# Reshaping a minibinder against the MG353 homolog

The target was the uncharacterized protein MG353 homolog.

Target sequence: MEKTTTSSKPLSRSEINKIIAVATGVKEAKIKEIFKYLNTLLLNELVSRSVCILPENLGKLRITIRNARIQKDMKTGEMKHIPPKPLVRYSPSKTIKETAAKVRWKYAD

Starting binder sequence: DKISDLSPKSQKLVKEVLEVAKEAKKKGESSVWKVFFALFYIAQKVPDGDKAMKVLVEEYMKL

This is the structural model for those sequences.
Amino acid sequence: MEKTTTSSKPLSRSEINKIIAVATGVKEAKIKEIFKYLNTLLLNELVSRSVCILPENLGKLRITIRNARIQKDMKTGEMKHIPPKPLVRYSPSKTIKETAAKVRWKYAD
Amino acid sequence: DKISDLSPKSQKLVKEVLEVAKEAKKKGESSVWKVFFALFYIAQKVPDGDKAMKVLVEEYMKL
């Protein structure tokens, strides 16, 4: 019985594209191409604005800078200059946080 | 490719969307989602839609 059920893994991009194609009447190949352009647009926003807004209630991606610093290597004891580094952060929306609170979860025990 | 390489209908649509994007930029606002939805419209409504979408994205990236 359980072997005959479909996997509970996330929908693939192709499955999502197909669902949207059926719902909208737009050909699946066009849906895929439009999402490819969306990817390009969002990456450009990250480069130019350091933030991009995700669809609807999915929150934001942000780029911040971790400052340059000096750090001691724990194994060698040598002091290293760590250059500044861009970091990517996800800022969830309220809706995402509320949705997560509804998910079935288990106690450690 | 250039806007001038598109059909007249596509040129009009692309220019209109780019004007919206330019106005949003003046206000410090993002127009990414407006451009995204314009791609859906272009894909459905114009005969050179594939080329028009590419040109729109390329011109938007220059802003």

All structures and outcomes described here were computed rather than measured, and real binding may differ.

## The loop and helix 2

The first variant, E29I+S30Y, was a predicted regression from the starting design. In the binder's loop, S30 had formed a hydrogen bond with target E45, while E29 only grazed target R49. The variant could not be placed reliably on the target, so its contacts were unknown. The bulky tyrosine may have fitted poorly, but its effect could not be separated from that of E29I.

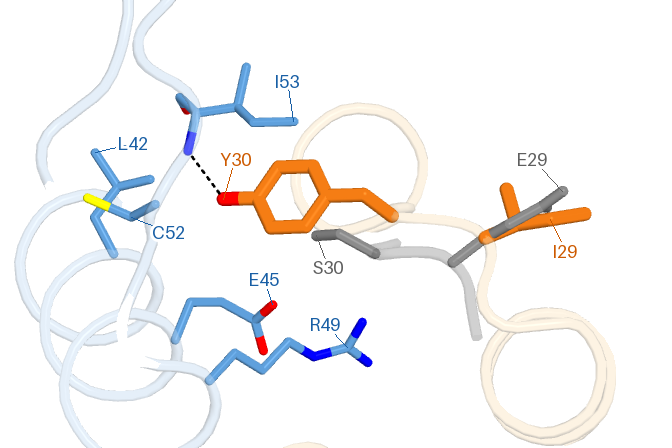
Binder substitutions E29I+S30Y near target E45 and R49, with old side chains in gray, new ones in orange and target residues in blue. In every panel, a dashed line is a polar contact in that particular model; a bond that most other predictions lack is treated as absent in the text.

The predicted affinity of G28E+W33M+F40M sank below that of the starting design. Binder G28 had made a backbone hydrogen bond to target R49. On helix 2, W33 had rested against target L38, L54 and P55 and hydrogen-bonded to the backbone of target I53, while binder F40 covered target V26 and I34. No dependable binding arrangement emerged. Losing a flexible glycine or either aromatic ring could have contributed.

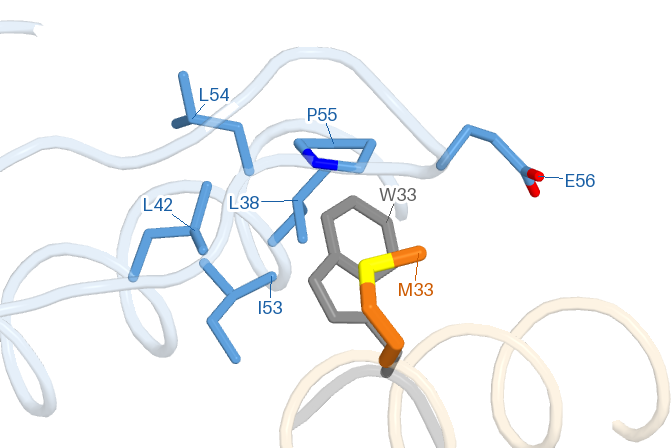
Binder W33M beside target L38, I53, L54 and P55.

## Helix 3

With V57F+Y60N, the modelled complex appeared about as stable as the starting one, and the substitutions were not kept. Binder V57 had touched target Y37, and binder Y60 had lain against target L41. The variant's position on the target was uncertain, so contacts could not explain the tie.

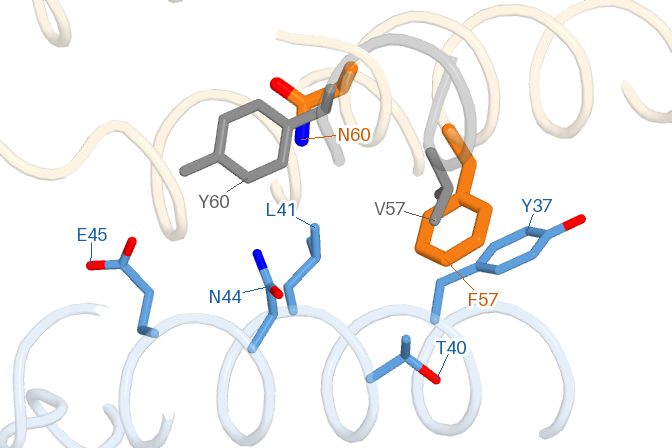
Binder V57F+Y60N near target Y37 and L41.

For E58D+M61L, predicted binding improved, making this the best design so far. Binder position 58 had no lasting target contact with either side chain. M61 had reached target T40 and N44, whereas leucine touched only N44, and binder V35 lost its contact with target L41. These contacts did not explain the gain. Leucine is less flexible than methionine and may have been easier to hold in place, though E58D could also have mattered.

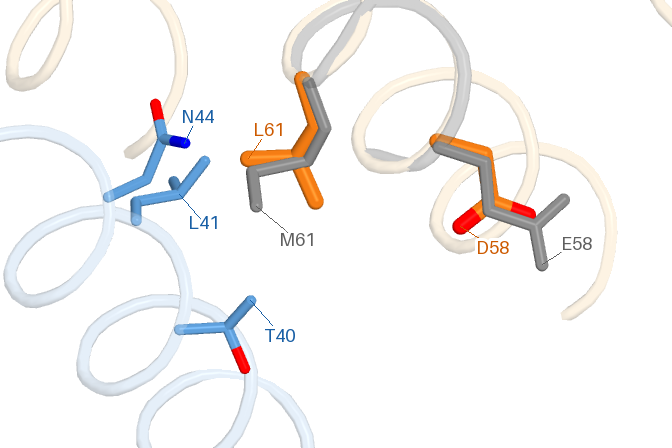
Binder E58D+M61L with target T40, L41 and N44.

## Along the face of the helices

Following E29Y+A43Y, the binder was predicted to bind more weakly than the best design so far. Loop position 29 still only brushed target R49. On helix 2, A43 had fitted against target K30 and I34; tyrosine met V26 and K30 instead, and binder Q44 lost its own contact with V26. The large ring may have crowded its neighbor, a cost that new contacts from binder S30, V35 and F36 apparently did not repay.

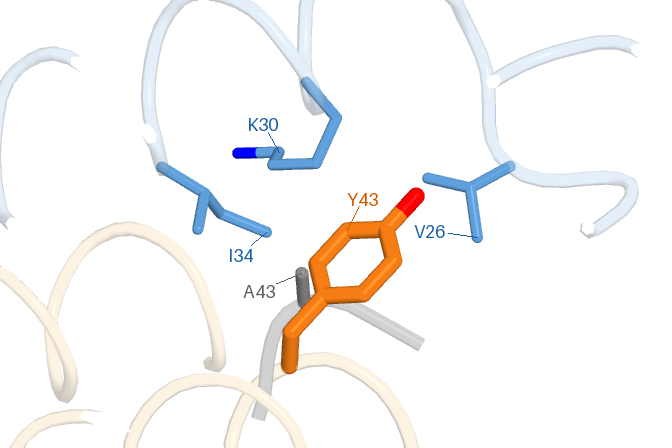
Binder A43Y among target V26, K30 and I34.

Against the target, E29Q+V32T+Q44L was predicted to perform on par with the best design so far and was set aside. Binder V32, on helix 2, had touched target L41, L42 and E45. Threonine, similar in shape but bearing a hydroxyl, gave up L42 and added a hydrogen bond to E45, possibly an even trade. Binder L44 met target V26 as glutamine had, and position 29 stayed at the fringe.

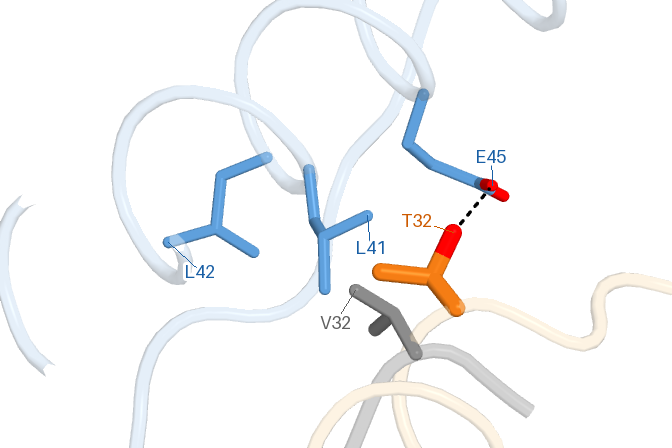
Binder V32T beside target L41, L42 and E45.

Q44V+L61M brought no appreciable predicted change from the best design so far and was not adopted. The shorter valine scarcely reached target V26, while methionine recovered the contact with target T40. Elsewhere, binder S30 and W33 gained packing and binder L39 lost target Y37. Restoring methionine without a net penalty suggested that leucine at 61 was not essential.

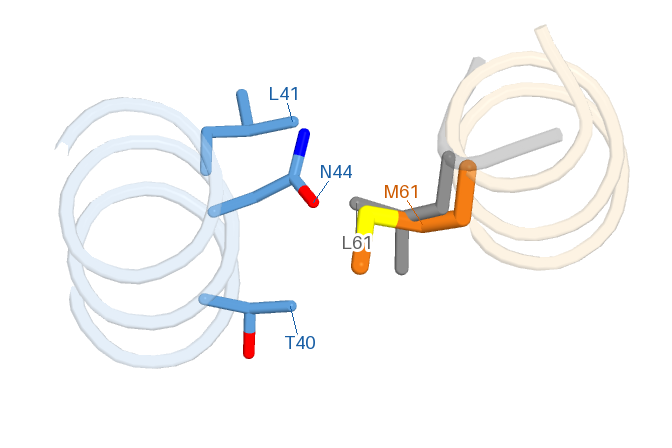
Binder L61M beside target T40, L41 and N44.

The computed affinity of F40A+K54W stayed level with the best design so far, which remained in place. Binder F40 had nestled among target V26, I31 and I34, and alanine kept none of those contacts. On helix 3, tryptophan at 54 only skimmed target Y37, like the lysine before it. New packing by binder S30 and F36 may have compensated, or the ring at 40 may have mattered less than its contacts implied.

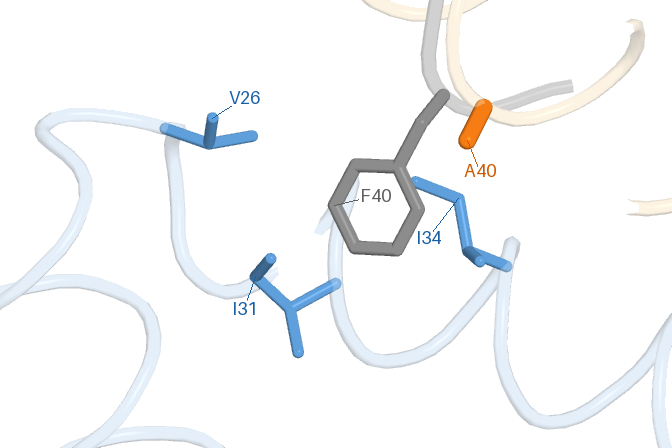
Binder F40A facing target V26, I31 and I34.

Carrying E29Q+S30E+F40I, the modelled complex appeared as stable as that of the best design so far, so nothing was carried forward. Binder position 30 exchanged its hydrogen bond to target E45 for packing against target I53, while binder K25 formed a salt bridge with E45 but also approached the like-charged target R49. Isoleucine at 40 kept target I34 and reached T24 in place of V26 and I31. Gains and losses plausibly cancelled.

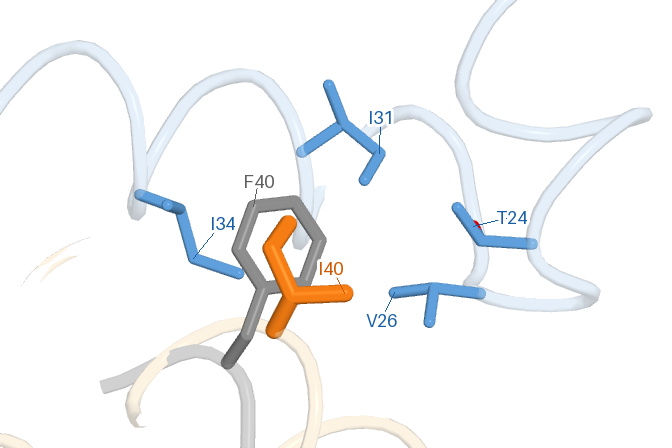
Binder F40I near target T24, V26, I31 and I34.

For E29Q+Q44L+M53I, predicted binding was essentially unchanged, and the best design so far stood. Each new side chain kept its predecessor's partner: binder Q29 grazed target R49, binder L44 touched target V26, and the isoleucine on helix 3 lay against target Y37. That ring seemed to accept either hydrophobic neighbor.

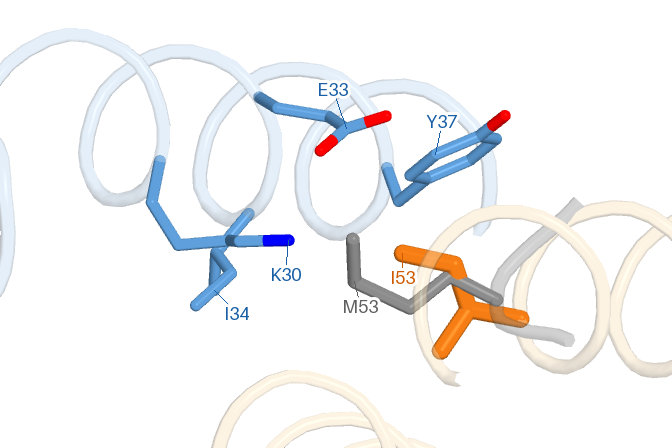
Binder M53I near target I34 and Y37.

## The aromatic residues of helix 2

Following S30W+W33V+K54M, the binder was expected to bind far more weakly than the best design so far. The variant removed both the serine that bonded to target E45 and the tryptophan that spanned target L38, L54 and P55; binder K54 had contributed little contact. No trustworthy placement was found. Valine can neither cover the same surface nor donate a side-chain hydrogen bond to the backbone of target I53, although bulk at binder position 30 was also a suspect.

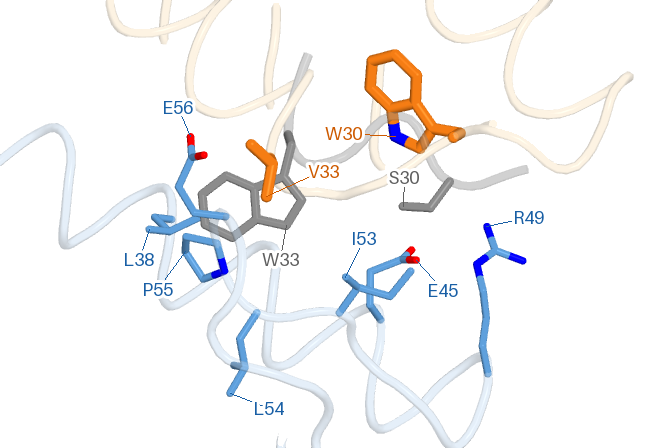
Binder S30W+W33V with target L38, E45, R49, I53 and P55.

W33Y+D50Y was predicted to perform slightly worse than the best design so far. Binder Y33 preserved the hydrogen bond to the backbone of target I53 and sat against I53 and P55, but lost target L38 and L54. On helix 3, D50Y replaced a salt bridge to target K30 with a hydrogen bond to its backbone and packing against target K30 and E33. Binder V32 also lost target L41. Either substitution could have caused the small decline.

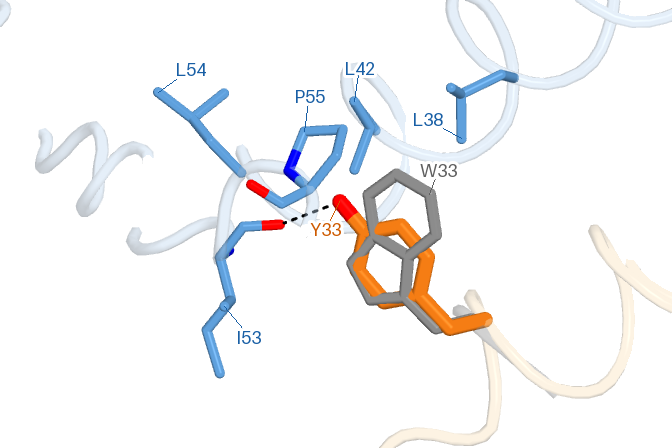
Binder W33Y beside target L38, I53, L54 and P55.

S30M+F36L was a large predicted regression from the best design so far. Binder F36 had pressed against target I34 and L38, and S30 had supplied the hydrogen bond to target E45. The new complex was too uncertain to interpret. Leucine may have filled the hydrophobic patch less well than the ring. The tolerated S30E variant suggested that losing the serine's bond was survivable, but it did not clear methionine of blame.

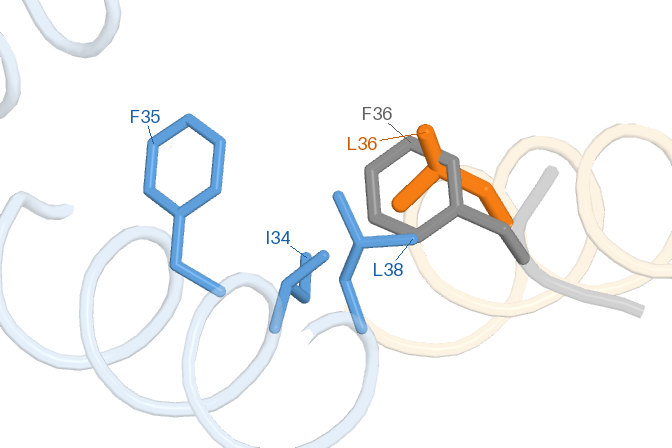
Binder F36L facing target I34, F35 and L38.

## Helix 1 and the two ends of helix 2

The predicted affinity of L13I+Q44K rose far above the best design so far, and both substitutions were kept. Position 13, on binder helix 1, had no persistent target contact before or after. Binder K44 retained the packing against target V26 and added a hydrogen bond to the backbone of target T24. Lysine plausibly suited this spot because its long hydrocarbon stem can lie along a valine while its amino group reaches a carbonyl. Binder V35, F36 and M53 also gained contacts with target L41, F35 and I34, respectively, and an indirect contribution from L13I remained possible.

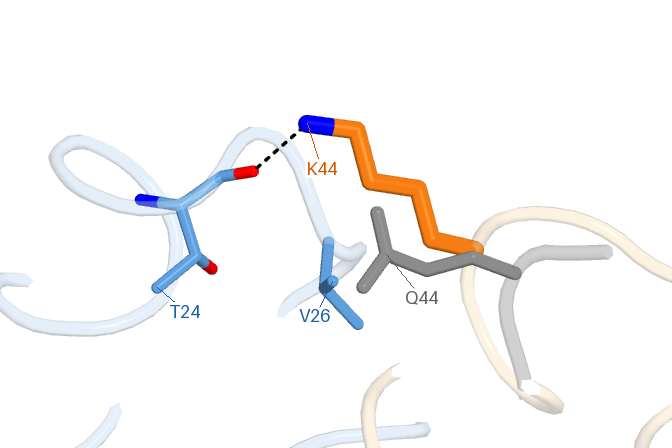
Binder Q44K beside target T24 and V26.

With K2S+A24M+W33Y, the modelled complex appeared more stable still, and this became the best design so far. Neither binder position 2, near the chain's start, nor position 24, on helix 1, held a steady target contact. Y33 again kept the hydrogen bond to the backbone of target I53 and lay against I53 and P55, giving up L38 and L54. Since the same change had accompanied a slight loss earlier, the difference probably lay in the companion substitutions or the altered background.

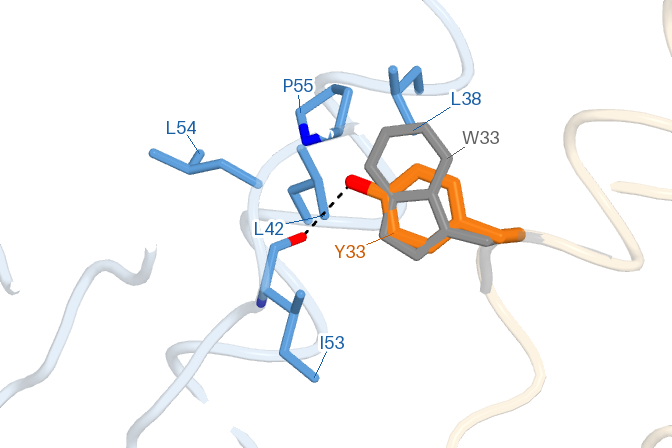
Binder W33Y with target L38, I53, L54 and P55.

For E29Q+K44V, predicted binding weakened sharply relative to the best design so far. Valine lost the hydrogen bond to target T24 and hardly reached target V26, while binder V35, F36 and L39 all lost packing. E29Q still only grazed target R49 and had appeared in several neutral variants, making K44V the likelier cause. Valine had been tolerated in place of glutamine, so the damage probably reflected the loss of what lysine had added.

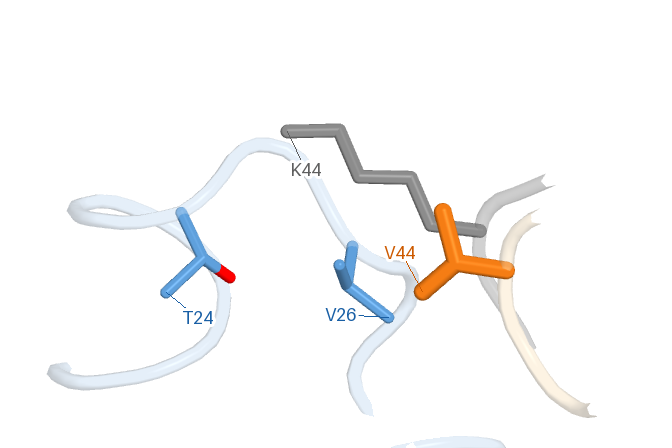
Binder K44V beside target T24 and V26.

## What the target wanted from a binder

The best design overall carried K2S+L13I+A24M+W33Y+Q44K+E58D+M61L. It was predicted to bind far better than the starting design, with moderate confidence in its modelled interface.

Final binder sequence: DSISDLSPKSQKIVKEVLEVAKEMKKKGESSVYKVFFALFYIAKKVPDGDKAMKVLVDEYLKL

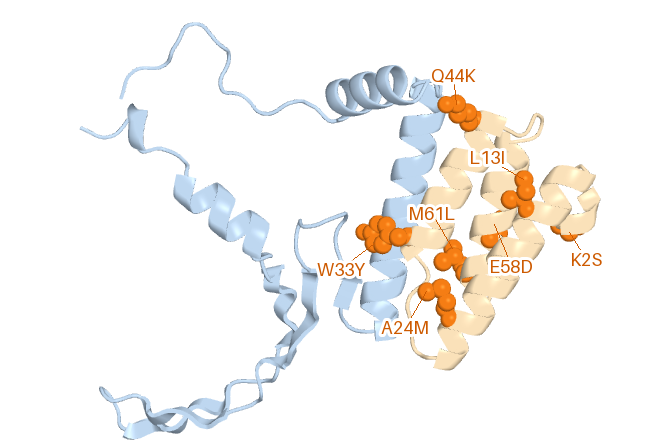
The final complex, with the target in pale blue, the binder in pale orange and side chains that differ from the start as orange spheres.

The predictions favored a largely hydrophobic binder face, with V32, V35, F36 and L39 on helix 2 and M53, V57 and Y60 on helix 3 covering the target helix around I34, Y37, L38 and L41. Hydrogen bonds flanked that face. The best-supported preference was for lysine at binder position 44, reaching the backbone of target T24. At binder position 33, an aromatic hydrogen-bond donor, tryptophan or tyrosine, suited the backbone of target I53, while the small loop residues G28 and S30 engaged target R49 and E45.

Binder positions 40, 53 and 61 tolerated other nonpolar side chains. The predictions disfavored variants that removed the ring at 33 or 36, placed a large hydrophobic residue at 30 or tyrosine at 43, or shortened K44 to valine. Because every variant combined substitutions, these preferences for individual positions remained inferences.